The target is the bacterial heme-degrading monooxygenase HmoA.

Target sequence: MERRKFIFKAGAAAAVATTAGISTACSPSTGLKAGEVLHTVIFDLKHPIGSAEAKKFLTDGYNILTKVPGVLDFQVFRQCSPKNDYQYGFYMRFRNQADFDAYTAHPEHTKFVQERWDTEVSRFQESDFQTIL

Starting minibinder: QEEVEEELLEEMEELFELLRKYKSSSDPEDKKYYYQKIRNLMFEIIDYLYEFEEELDDEDLEYLEEFFEYLQQQFEEVYRDYIKKVVKLQ

Predicted complex (target, then binder):
Amino acid sequence: MERRKFIFKAGAAAAVATTAGISTACSPSTGLKAGEVLHTVIFDLKHPIGSAEAKKFLTDGYNILTKVPGVLDFQVFRQCSPKNDYQYGFYMRFRNQADFDAYTAHPEHTKFVQERWDTEVSRFQESDFQTIL
Amino acid sequence: QEEVEEELLEEMEELFELLRKYKSSSDPEDKKYYYQKIRNLMFEIIDYLYEFEEELDDEDLEYLEEFFEYLQQQFEEVYRDYIKKVVKLQ
Repeated sequence: MERRKFIFKAGAAAAVATTAGISTACSPSTGLKAGEVLHTVIFDLKHPIGSAEAKKFLTDGYNILTKVPGVLDFQVFRQCSPKNDYQYGFYMRFRNQADFDAYTAHPEHTKFVQERWDTEVSRFQESDFQTIL
Repeated sequence: QEEVEEELLEEMEELFELLRKYKSSSDPEDKKYYYQKIRNLMFEIIDYLYEFEEELDDEDLEYLEEFFEYLQQQFEEVYRDYIKKVVKLQ
């Protein structure tokens, strides 16, 4: 029987390449670069934590929004801070403000908001950042 | 296998007790404390179920998942109460 998968675990990983032949990938660039935009949203779902509906929302959001041009390093998070009452987070990076503005206006983004976000998210807070130091 | 099932049941029983403690509390700071513990424990139980799914036979896993679904229903009541009485009341 196939097991339920929750989005916070690594997805079904493709078979690893040749034996121990997995080279350590070059480290990704650390931190946000000057001019880049970090787009974050913390949110609750109307679906209970751990439900199939919550998993589907997070999975669909990842698959749909990560394909919008300009989206870099899209990640889906669960909340772990004792100082924050939200349940989940979305994180995305953009090369510049123009790419973020284009994402906001993109039809696939607008469609996801109208069809899924507005229906299934009960509350959220968006925070968008650029470097200051 | 039986040790893994017992450990998961203990965590689900702890989640049930936290839900009960939340419902019996009236102080917003206590409600906030229990809510955050409940939220975190729900995620931990999900991780546990996925991590150990291959160590449990199908019948045991189905039982544990059904119990967790019951706890999710109890969580819906706690969540609505928390939003109404702690978050919206500021």

Every structure here is computed, and every statement about binding is inferred from those models rather than measured.

## Mutant 1: I46A

Introduced into the starting binder, I46A gives an improved predicted affinity. In helix 2, I46 lies against target loop residues I49 and G50, whereas alanine only grazes G50. The binder resettles: its R39 reaches target I49 and its F75 reaches target P48, while contacts with target R3, F8 and K9 disappear. The smaller side chain may let the loop nestle closer. This mutant becomes the parent sequence.

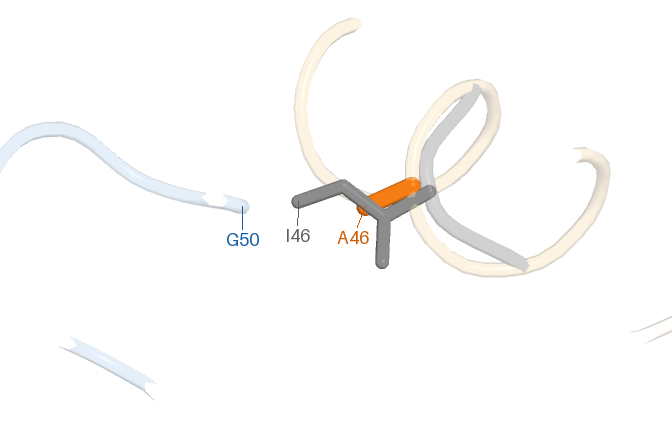
I46A near target G50, with the old binder laid onto the new pose, the old side chain gray, the new one orange and target residues blue. Throughout, dashed lines are the polar contacts of just the one model drawn; the description keeps to bonds found in a majority of the models.

## Mutant 2: F43D

With F43D, predicted binding weakens sharply. The helix 2 phenylalanine rests against target I49, R78, Q87 and Y88, and with aspartate the model finds no reliable placement for the binder. A small, charged side chain probably cannot replace the ring's broad nonpolar surface, even with an arginine nearby. The parent sequence keeps F43.

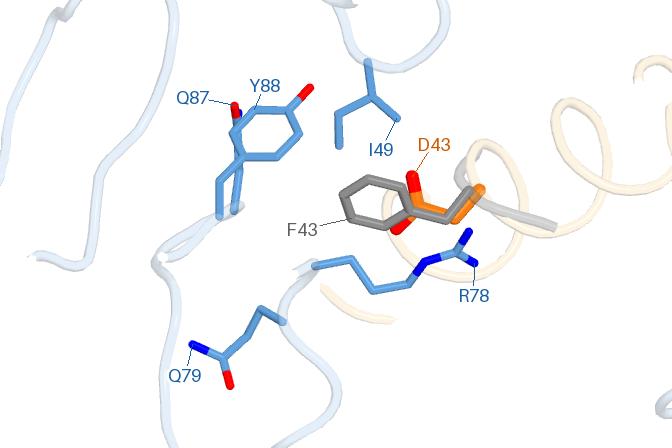
F43D laid onto the earlier design's pose, with target I49, R78, Q79, Q87 and Y88.

## Mutant 3: M42Q

The binder with M42Q should bind far less avidly than the parent sequence. Glutamine in helix 2 still touches target I49, as methionine does, but the binder moves. Its F75 leaves target P48 and I49, and its Q72 loses a hydrogen bond to the target G50 backbone. A polar amide likely makes a poor partner for isoleucine, so M42 stays.

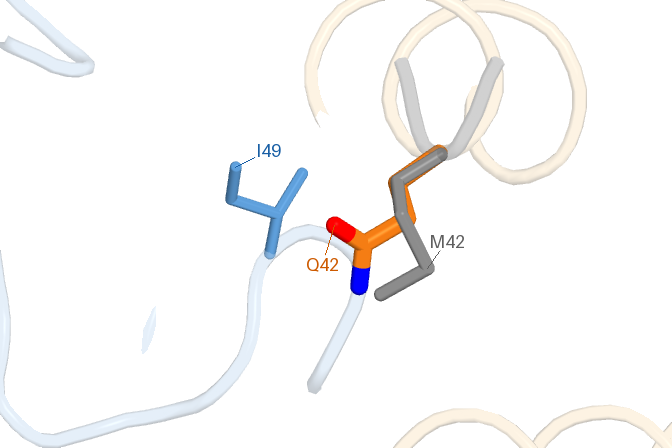
M42Q beside target I49.

## Mutant 4: E11D

As a variant of the parent sequence, E11D is predicted to be an equally effective binder. E11 in helix 1 forms a salt bridge with target R4 that the shorter aspartate does not maintain. The bridge appears to contribute little, and the substitution is not kept.

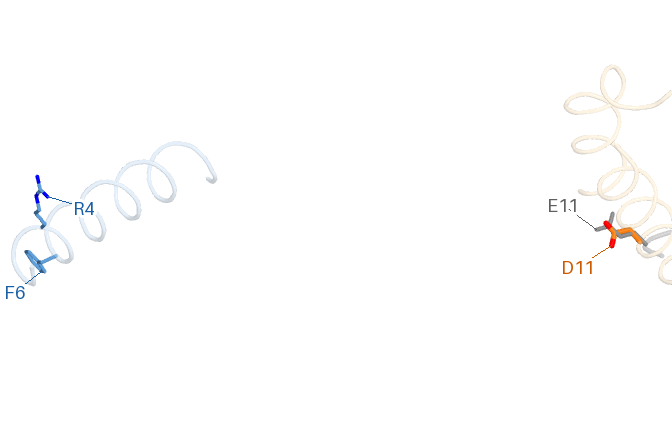
E11D with target R4 and F6.

## Mutant 5: Y48F

Y48F is flagged as likely neutral for predicted affinity. The helix 2 tyrosine leans on target R4 and F6, but phenylalanine finds no lasting partner. Elsewhere, binder V87 meets target R123. The exchange brings no evident benefit, and Y48 stays.

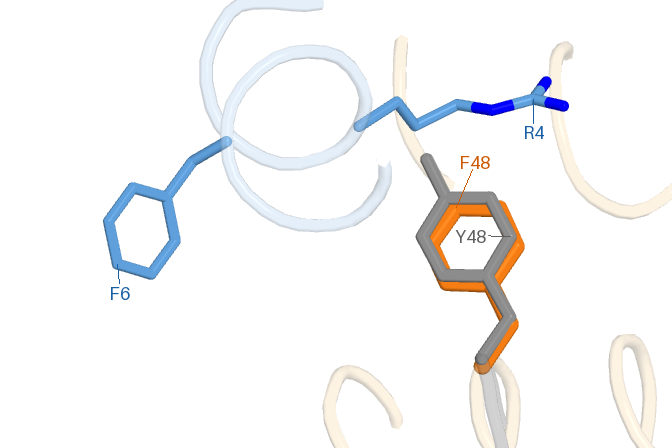
Y48F with target R4 and F6.

## Mutant 6: E7L

Introduced into the binder, E7L conserves the predicted affinity. E7 in helix 1 lies against target R4 and pairs with its charge, while leucine makes no persistent contact. This link to R4 also seems dispensable. The parent sequence is unchanged.

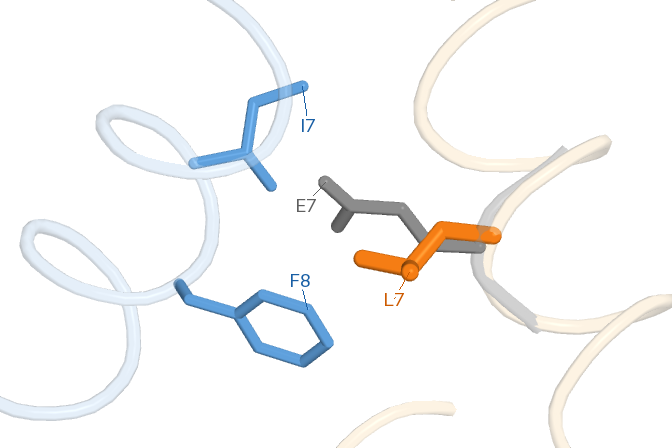
E7L with target I7 and F8, the old binder laid onto the new pose.

## Mutant 7: E11R

With E11R, modelled binding holds steady. Reversing the charge removes the salt bridge to target R4, and the binder repositions, bringing its V87 against target R123. Since both aspartate and arginine are tolerated, charge at position 11 probably matters little. E11 is retained.

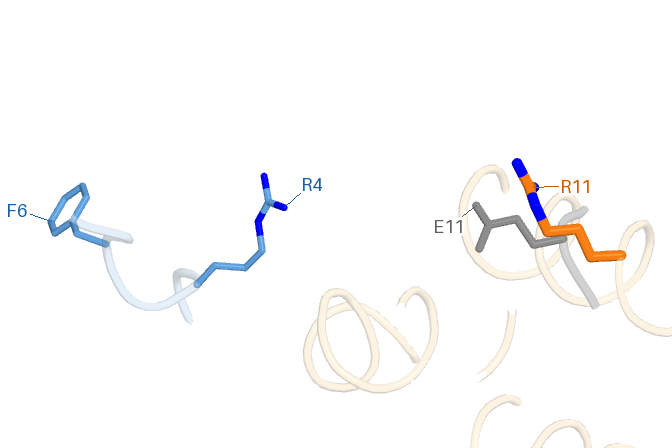
E11R with target R4 and F6.

## Mutant 8: Y48V

The binder with Y48V is expected to bind about as avidly as the parent sequence. Valine gives up the tyrosine's contacts with target R4 and F6, and binder Q72 loses its hydrogen bond to the target I49 backbone. Position 48 apparently needs neither hydroxyl nor ring, but valine is not adopted.

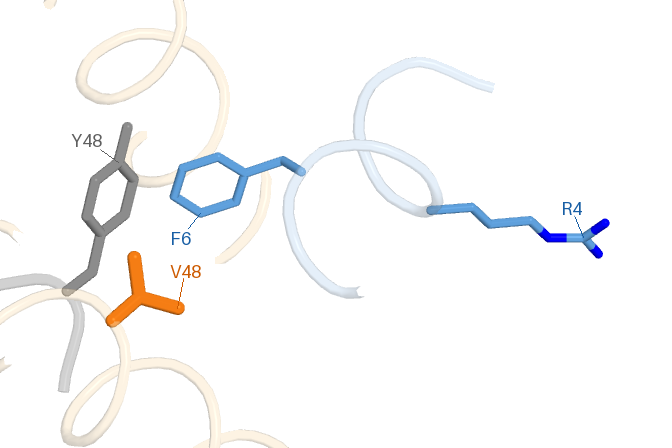
Y48V with target R4 and F6.

## Mutant 9: E7S

As a variant of the parent sequence, E7S is an equally effective binder in the prediction. Serine, like leucine, lets go of target R4. Similar results from polar and nonpolar replacements suggest that the target's N-terminal stretch offers little grip here. E7 stays.

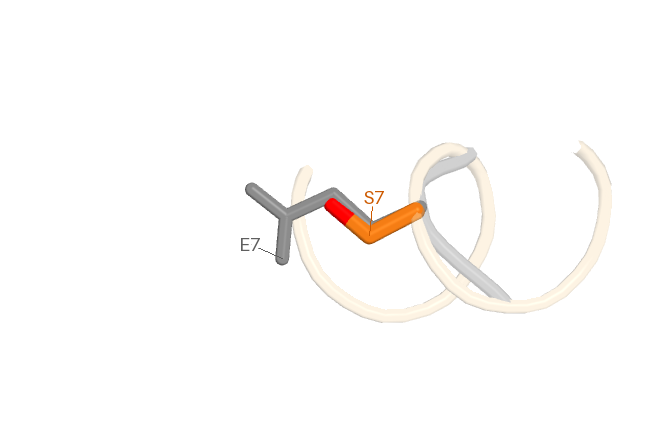
E7S, with the old binder laid onto the new pose and no target residue close enough to draw.

## Mutant 10: R39I

The prediction flags R39I as making little difference to affinity. R39 in helix 2 touches target I49 and Q79 and hydrogen-bonds to the backbone of S81, N84 and Y86. Isoleucine keeps only the I49 contact. As the binder adjusts, its Q36 switches from the backbone of target P82 to that of N84, and its F75 leaves target I49. The contacts do not explain why these losses cost so little. R39 is retained.

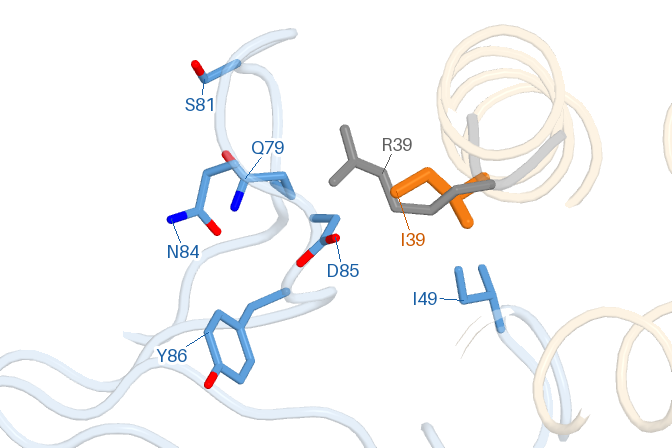
R39I with target I49, Q79, S81, N84, D85 and Y86.

## Mutant 11: E76L

Introduced into the binder, E76L improves the predicted affinity. Both glutamate and leucine at this helix 3 position rest on target P48, so the likely difference is chemical. Leucine offers the proline ring a hydrophobic partner and avoids the cost of partly burying a charge. The parent sequence becomes I46A/E76L.

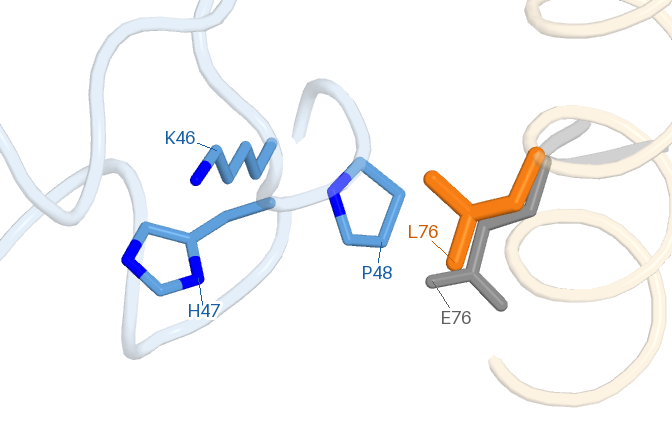
E76L with target K46, H47 and P48.

## Mutant 12: M42Q

With M42Q on the new parent sequence, predicted binding again weakens greatly. Glutamine retains methionine's contact with target I49, and this time no other contact changes are evident. That points to the polarity of the side chain as the probable cause in both backgrounds. M42 stays.

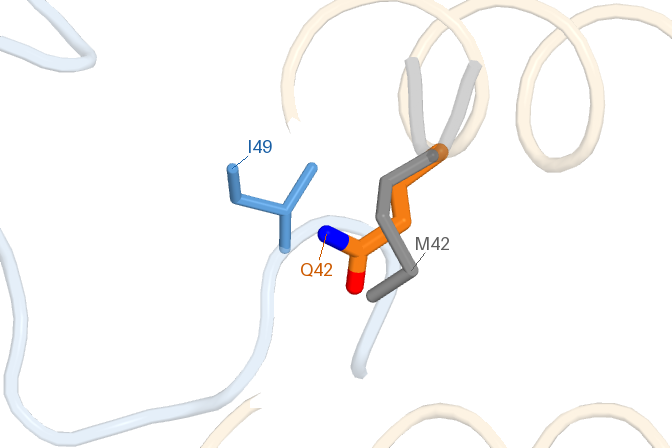
M42Q next to target I49.

## Mutant 13: E3A

The binder with E3A should bind about as avidly as the parent sequence. Neither glutamate nor alanine at the start of helix 1 engages the target consistently, and the substitution is left out.

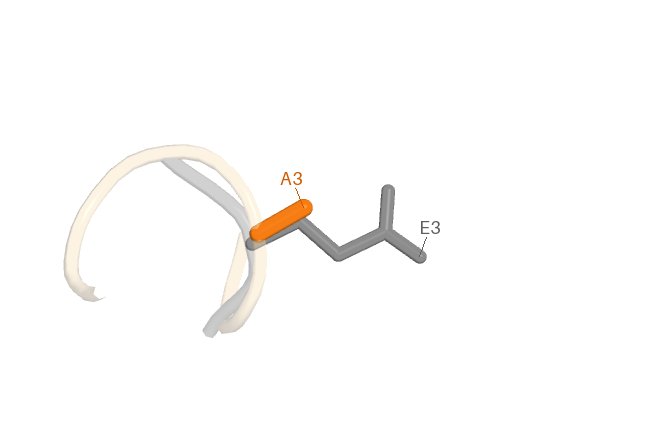
E3A, with no target residue near enough to draw.

## Mutant 14: K88P

As a variant of the parent sequence, K88P is modelled as an equally effective binder. Neither residue holds the target from the binder's C-terminal loop, where proline's backbone constraint is probably easy to accommodate. K88 is retained.

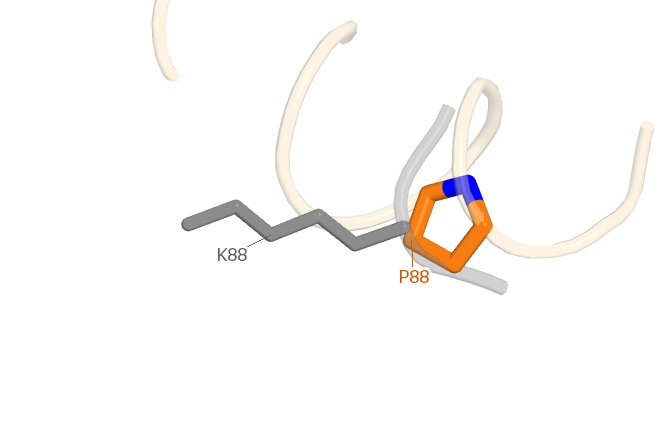
K88P, with no target residue within drawing range.

## Mutant 15: E29K

E29K is flagged as probably leaving predicted affinity unchanged. Neither side chain at this helix 2 position has a stable target partner. The binder moves and its K32 forms a salt bridge with target D85, but without apparent benefit, so E29 stays.

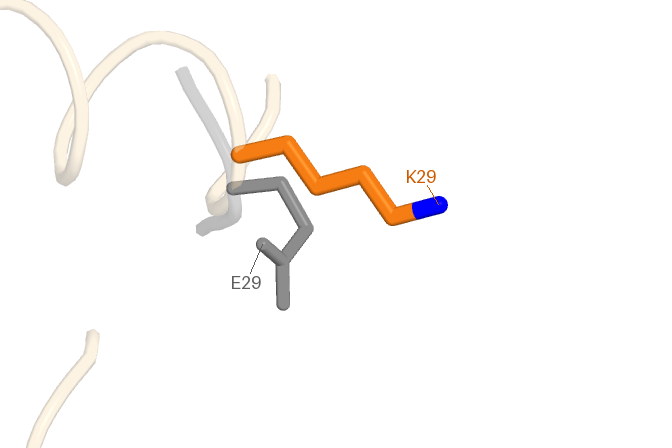
E29K, with no target residue close enough to show.

## Mutant 16: Q36I

Introduced into the binder, Q36I gives a higher predicted affinity. Q36 in helix 2 touches target P82 and hydrogen-bonds to its backbone. Isoleucine gives up that bond but stays against the proline, while binder Y35 gains a hydrogen bond to target Q87. A nonpolar partner for proline may again be the advantage, although the new bond could contribute. The parent sequence becomes Q36I/I46A/E76L.

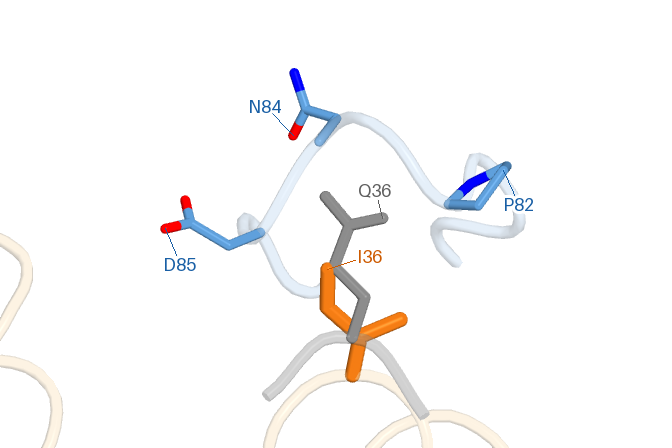
Q36I with target P82, N84 and D85.

## Mutant 17: D47E

With D47E, binding is predicted to hold steady. Both acids form a salt bridge from helix 2 to target R78, whose flexible side chain can presumably accommodate either length. D47 is retained.

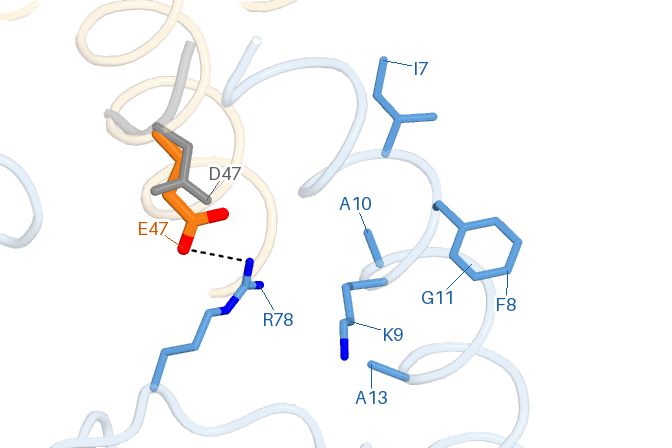
D47E with target R78 and nearby residues including I7, F8 and K9.

## Mutant 18: E3Q

The binder with E3Q is expected to match the parent sequence in affinity. Glutamine, like glutamate and alanine, makes no sustained target contact from this helix 1 position. The substitution is not carried forward.

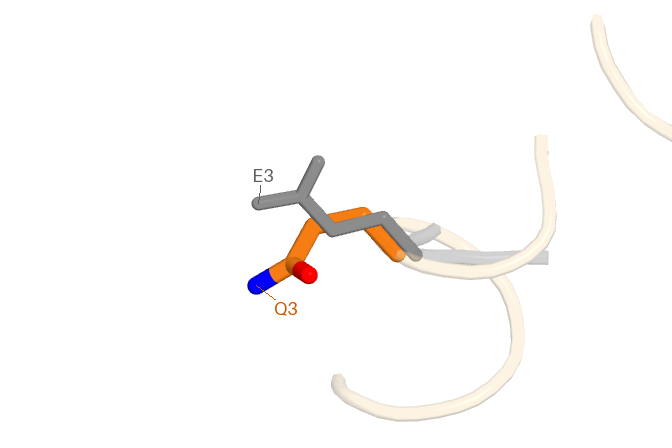
E3Q, with the old binder laid onto the new pose and no target residue near enough to show.

## Mutant 19: I83V

As a variant of the parent sequence, I83V is predicted to bind about equally well. I83 in helix 3 lies against target R123. The shorter valine loses that contact and the binder settles differently, suggesting that the contact is a minor one. I83 stays.

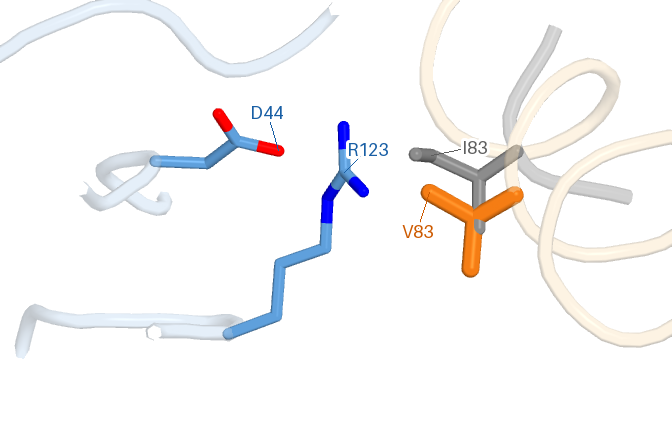
I83V with target D44 and R123.

## What the predictions favor

The best design is Q36I/I46A/E76L, which has a confidently modelled interface and is predicted to bind far better than the starting binder.

Final sequence: QEEVEEELLEEMEELFELLRKYKSSSDPEDKKYYYIKIRNLMFEIADYLYEFEEELDDEDLEYLEEFFEYLQQQFLEVYRDYIKKVVKLQ

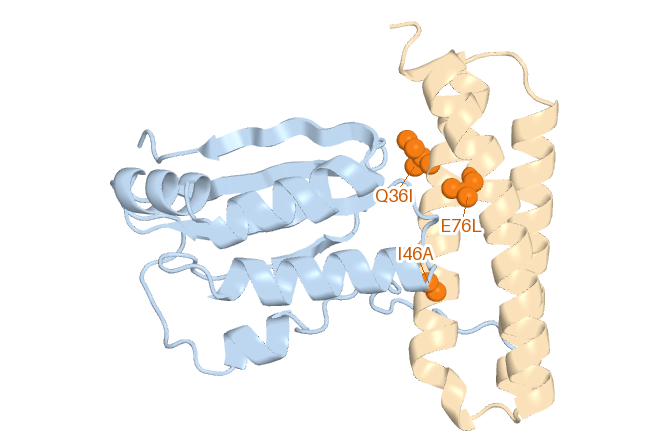
The final complex, with the target pale blue, the binder pale orange and the Q36I/I46A/E76L side chains as orange spheres.

The predictions favor nonpolar coverage of two target loops from binder helices 2 and 3. Around target P48, I49 and G50, keep M42 and the aromatic F43, a small residue at binder position 46 and a hydrophobic one such as leucine at 76. Against target P82, isoleucine is preferred to glutamine at binder position 36. Avoid polar or charged replacements like M42Q and F43D, which cause the large predicted losses.

Either acid at binder position 47 suits target R78. Binder Y35, F68, Q72, F75, Y79 and Y82 also line the interface, with Y79 hydrogen-bonding to target D44 and S122 and Y82 to target D85, but their individual importance is untested. Binder R39 and I83 each tolerate the replacement tried, and contacts with target R4 seem to add little. The predicted gains come from adjusting side-chain size and hydrophobicity against the target's loops.